Client: A tyrosine sits among the leucines of this site on a bacterial addiction module antidote protein of the HigA family. What does a minibinder need to suit it?

Target sequence: MKKKLLNVHPGELLREEFLTPLGITAYRLAKGARLPHQRVNEILKERRGITAETDLHLCAYLGLEPGYWLRAQLAYDLREAINTIGPKVKASIKPLQAA

Starting minibinder: MIKASKEFKELVKKLIEKYEKAIGSIKENPSPRNLYFYIKINLPHDLKFEEELADLYEEIKKKKNLKEAIEYLEKLVKQ

In silico complex, binder last:
Amino acid sequence: MKKKLLNVHPGELLREEFLTPLGITAYRLAKGARLPHQRVNEILKERRGITAETDLHLCAYLGLEPGYWLRAQLAYDLREAINTIGPKVKASIKPLQAA
Amino acid sequence: MIKASKEFKELVKKLIEKYEKAIGSIKENPSPRNLYFYIKINLPHDLKFEEELADLYEEIKKKKNLKEAIEYLEKLVKQ
């Protein structure tokens, strides 16, 4: 049986691995990172992805190197695509052959 | 101890060194899970390490605190 790698939405990571352990509310995060409250809430509800602009604000506030949240978003999106359409895409498309 | 390629171990070794700089300003008590996801997210985006990452998660979730998780990873990368 093949072990399954966890696919964790960036909103879950932000909520469960940063805000909850640090005791930071969504309001305090939005204010401190200078982000719209609605955007923060939607990210935390896993209804909105993280853009490069948002990554920079979150990383600056949370003391992370730029790109952390973009990479989390990439990992999530890529795994979701692989799990849904990946086998069909791979089976239906032949790699480019050198001329 | 999980089985892992030399390449995985070399990348993880570099990421352990970076972790303290990235997280040190925001944590009083980060979980082993925080460390795990830092590593997973910062690995190269090719997906060849799926088995290593799945195996690593199972070991990391057993650790009681960040110190134990770091010690496990340090042993892993020395193998």

Consultant: That is target Y68, which meets the binder's second helix. All structures and outcomes here are computed rather than measured, reflecting how a structure prediction model rates each variant's interface. Each step mutates the best design so far, called the template.

Client: The first step is A22L, in the binder's first helix, where the alanine only grazes target G63. What happens?

Consultant: The mutation is predicted to be neutral, so the template stays. Leucine rests more fully against G63, but a glycine probably offers too little surface to reward the extra reach.

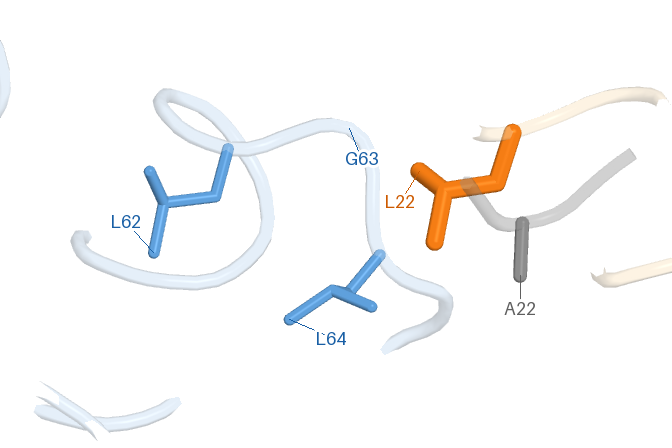
A22L near target L62, G63 and L64, with the old side chain gray, the new one orange and target residues blue. Only one of the repeated predictions is pictured each time, with dashes for its possible hydrogen bonds; the discussion ignores those that don't recur across predictions.

Client: What about I26L? This loop isoleucine lies against target F18.

Consultant: Again the prediction is neutral, and isoleucine stays. Leucine meets target L22 instead, apparently trading one hydrophobic contact for a comparable one.

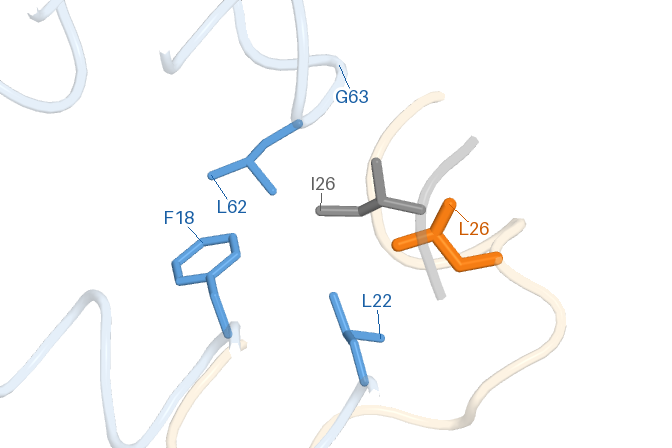
I26L with target F18, L22, L62 and G63.

Client: Next come N42V and E50V. Binder N42 hydrogen bonds to target R71, while E50, in the third helix, touches target L5 and forms a salt bridge with R79.

Consultant: Together they are expected to hurt badly, and are dropped. No reliable binding arrangement emerges. Valine cannot make polar bonds to either arginine, a plausible cause, though the two mutations' effects cannot be separated.

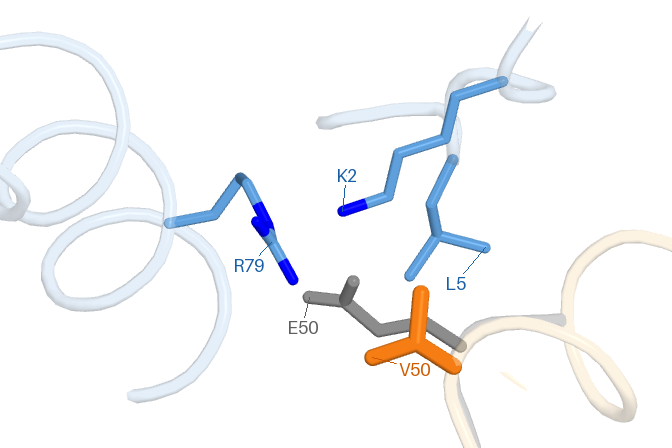
E50V, with the variant laid onto the earlier design's pose, beside target K2, L5 and R79.

Client: And I41D? That isoleucine in the second helix sits against target Y68, R71 and A72.

Consultant: It is predicted to be strongly deleterious, so I41 stays. The binder can no longer be placed with confidence. Even with an arginine nearby, this spot probably needs a nonpolar side chain, since burying a carboxylate means stripping away its water.

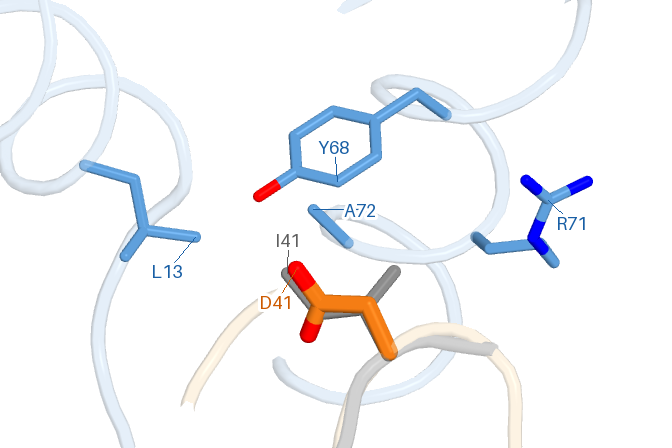
I41D, with the variant overlaid on the earlier design's pose, among target L13, Y68, R71 and A72.

Client: In the same helix, R33 forms salt bridges with target E12 and E17, and F37 contacts target L6, V8 and L13. What do R33H and F37V do?

Consultant: This pair is expected to hurt severely and is discarded. The modelled complex is too uncertain to show new contacts. Histidine is shorter than arginine and mostly uncharged, and valine covers less surface than phenylalanine, so either could be responsible.

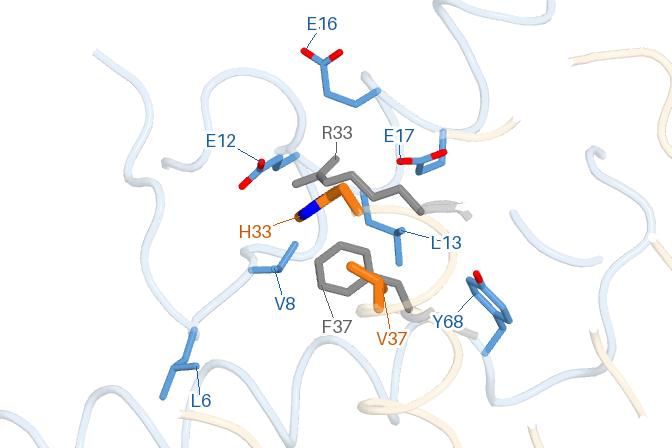
F37V and R33H with target L6, V8, E12, L13 and E17.

Client: What about F37G alone, at that same cluster of target L6, V8 and L13?

Consultant: Strongly deleterious, by prediction, and the template is unchanged. Again there is no dependable placement. This isolates position 37: the ring likely anchors the binder on the hydrophobic cluster, although glycine may also weaken the helix.

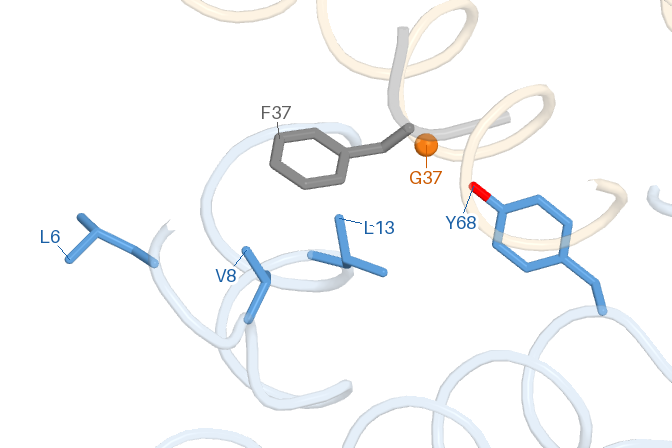
F37G with target L6, V8, L13 and Y68.

Client: P30M changes a binder loop proline that has no consistent contact with the target. How does it fare?

Consultant: It is predicted to be strongly beneficial and becomes the template. Methionine reaches target P21 and L22. Its flexible nonpolar chain seems to extend the interface over surface the proline leaves unused, outweighing a lost contact between binder L47 and target L78.

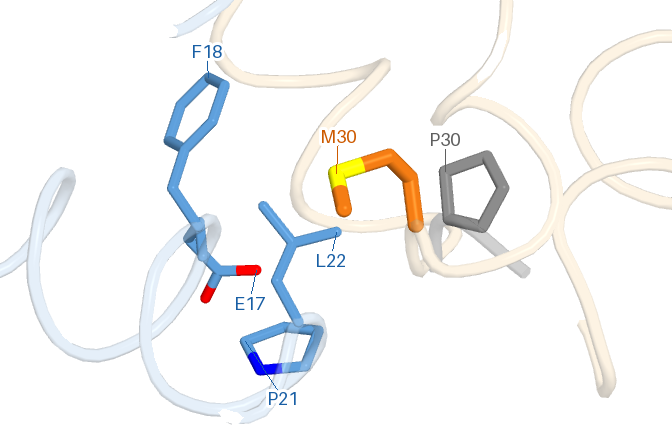
P30M with target E17, F18, P21 and L22.

Client: Now N34G with H45G. Binder N34 hydrogen bonds to the backbone of target E17, and loop residue H45 leans on target L74 and A75.

Consultant: The combination is expected to hurt, and neither is kept. G34 still bonds to E17 through its own backbone, but G45 makes no lasting contact, and binder M30 shifts from target L22 to F18. Lost packing or added flexibility could explain it, with neither mutation singled out.

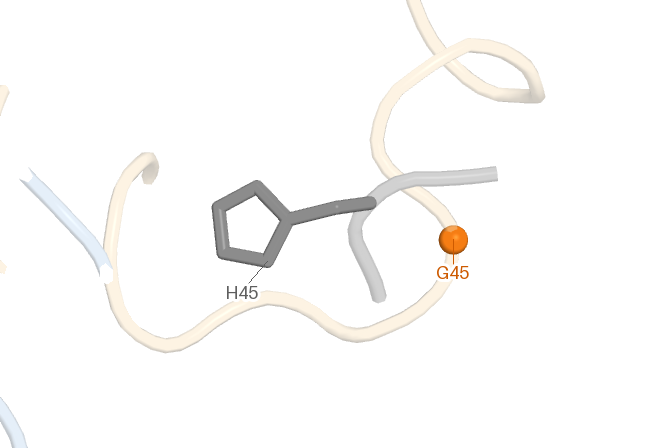
H45G, with the old binder laid onto the new pose and no target residue close enough to draw.

Client: What of K40Q, in the second helix? The lysine lies along target L5.

Consultant: This one is expected to help, and it joins the template. Glutamine keeps the L5 contact and adds a hydrogen bond to the backbone of target L6, which may steady that loop. Elsewhere, binder I26 and M30 pick up target F18, while target Y68 gains binder A22 and loses I41, so the benefit may not be wholly local.

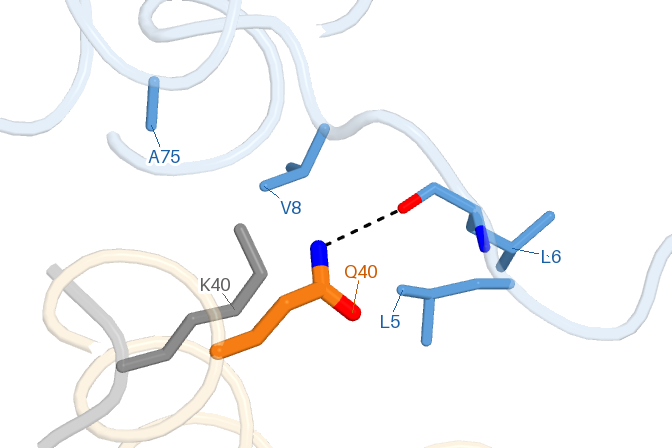
K40Q with target L5, L6, V8 and A75.

Client: E51M is in the third helix, where the glutamate makes no regular target contact. Does it matter?

Consultant: It is predicted to be deleterious, so glutamate remains. Methionine finds no steady partner either. Binder A22 loses target Y68 and binder N34 loses target F18, but the contacts at position 51 do not explain the result.

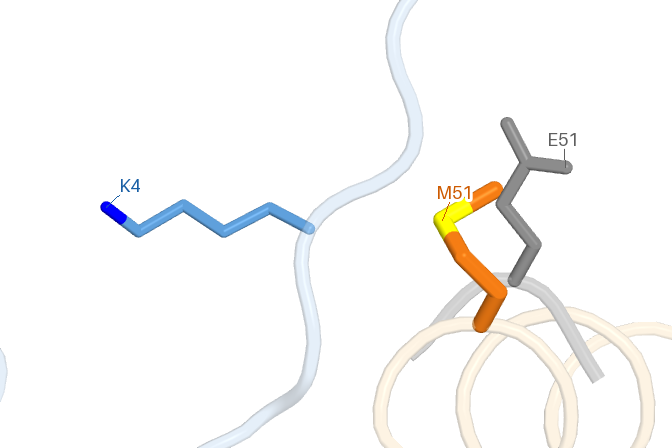
E51M near target K4.

Client: Then N29F with E50D. Binder loop residue N29 touches target L22, and E50 still meets target L5 and R79.

Consultant: The pair is predicted to be beneficial, and both are carried forward. F29 lies against L22, while D50 keeps the R79 salt bridge but gives up L5. An aromatic ring plausibly suits leucine better than an amide does, though this step cannot assign the credit.

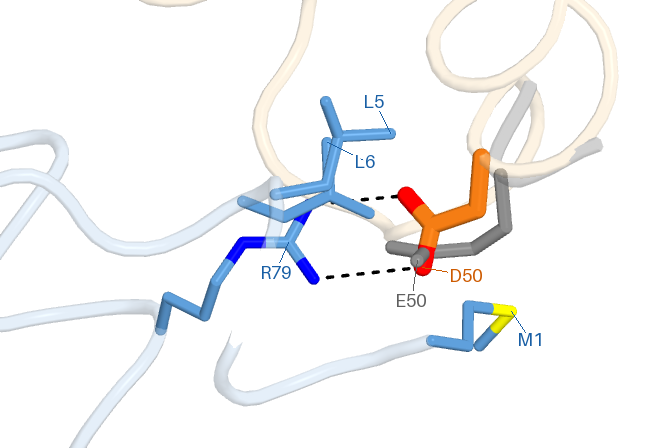
E50D with target M1, L5, L6 and R79.

Client: How does F29G compare, given that ring's contact with target L22?

Consultant: Glycine is expected to hurt, so F29 stays. G29 merely brushes target P21, and binder M30 moves from target F18 toward P21. This suggests that a side chain covering L22 is useful, though a looser loop could contribute.

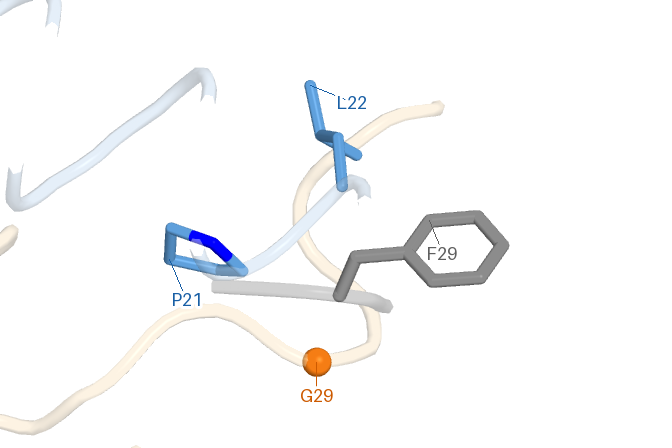
F29G with target P21 and L22.

Client: And F29Y, at the same contact with target L22?

Consultant: That is predicted to be neutral, and the template keeps phenylalanine. Tyrosine also rests on L22, so the ring seems to be what counts, with the hydroxyl adding little.

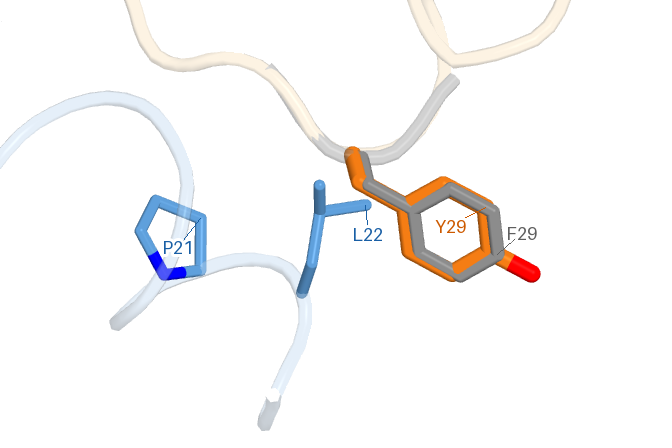
F29Y with target P21 and L22.

Client: What about N34T with Q40F? Binder N34 and Q40 hydrogen bond to the target backbone at E17 and L6, respectively.

Consultant: They are predicted to be strongly deleterious and are not adopted. Threonine still bonds to E17 and adds contacts there, while phenylalanine touches target L5 without the L6 bond. Binder I23, I26 and M30 all lose target F18. Those losses probably outweigh the local gains, whichever mutation drives them.

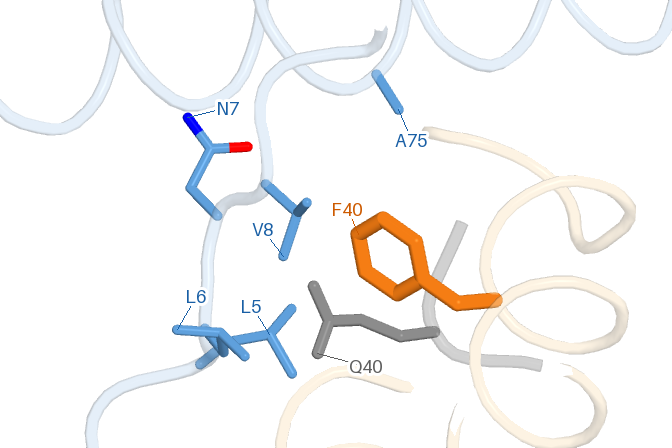
Q40F with target L5, L6, N7, V8 and A75.

Client: Suppose those same backbone-binding residues get N34Q and Q40Y instead?

Consultant: These too are expected to hurt greatly, leaving the template as it is. Q34 keeps the bond to target E17, and Y40 touches target L5 and hydrogen bonds to R79. However, the L6 bond disappears again, binder I23 and M30 leave target F18, and binder I26 leaves target L22. A bulky ring at 40 may shift the binder, but so might the mutation at 34.

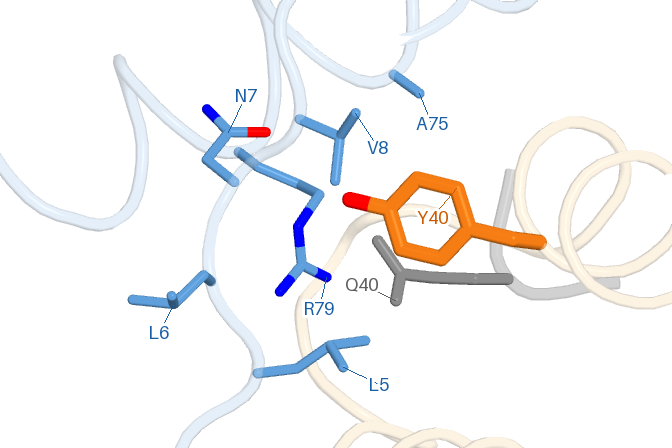
Q40Y with target L5, L6, V8, A75 and R79.

Client: What do A22L and I23V do? Binder A22 now touches target Y68 and shares a backbone hydrogen bond with E65, while I23 contacts target F18, L64 and Y68.

Consultant: The predicted effect is neutral, and neither is retained. The new leucine spreads over target L64, E65 and Y68, whereas valine has no stable contact. Gain and loss may roughly cancel.

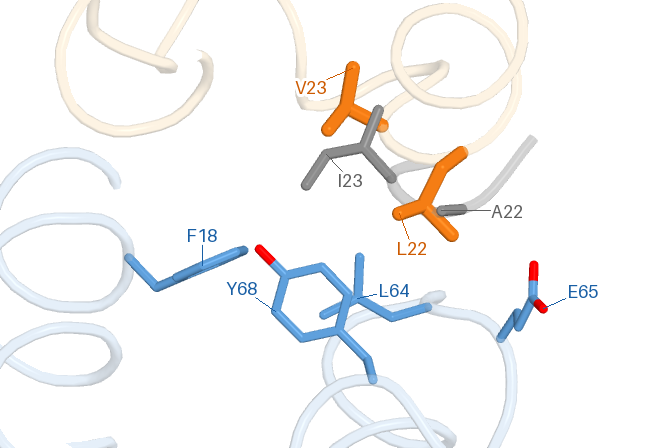
A22L and I23V with target F18, L64, E65 and Y68.

Client: Which design comes out best overall?

Consultant: The one carrying N29F, P30M, K40Q and E50D. Together these are predicted to be strongly beneficial relative to the start, and the interface is modelled with confidence.

Final sequence: MIKASKEFKELVKKLIEKYEKAIGSIKEFMSPRNLYFYIQINLPHDLKFDEELADLYEEIKKKKNLKEAIEYLEKLVKQ

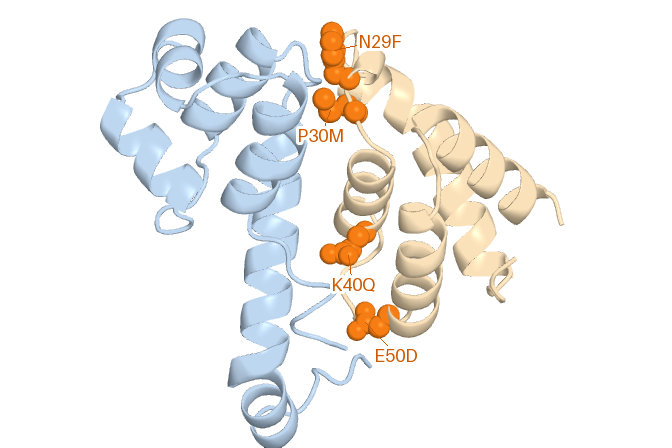
The whole final complex, with the target pale blue, the binder pale orange and side chains that differ from the start as orange spheres.

Client: So what does this target want from a binder?

Consultant: The predictions favor a hydrophobic center on the binder's second helix: a large ring at 37 against target V8 and L13, and a nonpolar side chain at 41 against target R71, A72 and A75. They also favor a loop that covers target F18 and L22, with methionine at 30, the clearest single gain, phenylalanine or tyrosine at 29, and isoleucine or leucine at 26.

Around that center, the favored design places polar groups precisely. Glutamine at 40 bonds to the backbone of target L6. Binder R33 and N34 engage target E17, binder N42 meets target R71, and an acid at 50 pairs with target R79, while binder H45 covers target L74 and A75. Except for Q40, these residues change only in paired mutations, so their individual worth is less certain.

The predictions argue against aspartate at 41, glycine at 29 or 37, methionine at 51, and swapping both arginine partners for valine. They also disfavor an aromatic residue at 40 combined with a mutation at 34, where new local contacts come with a loss of packing on target F18.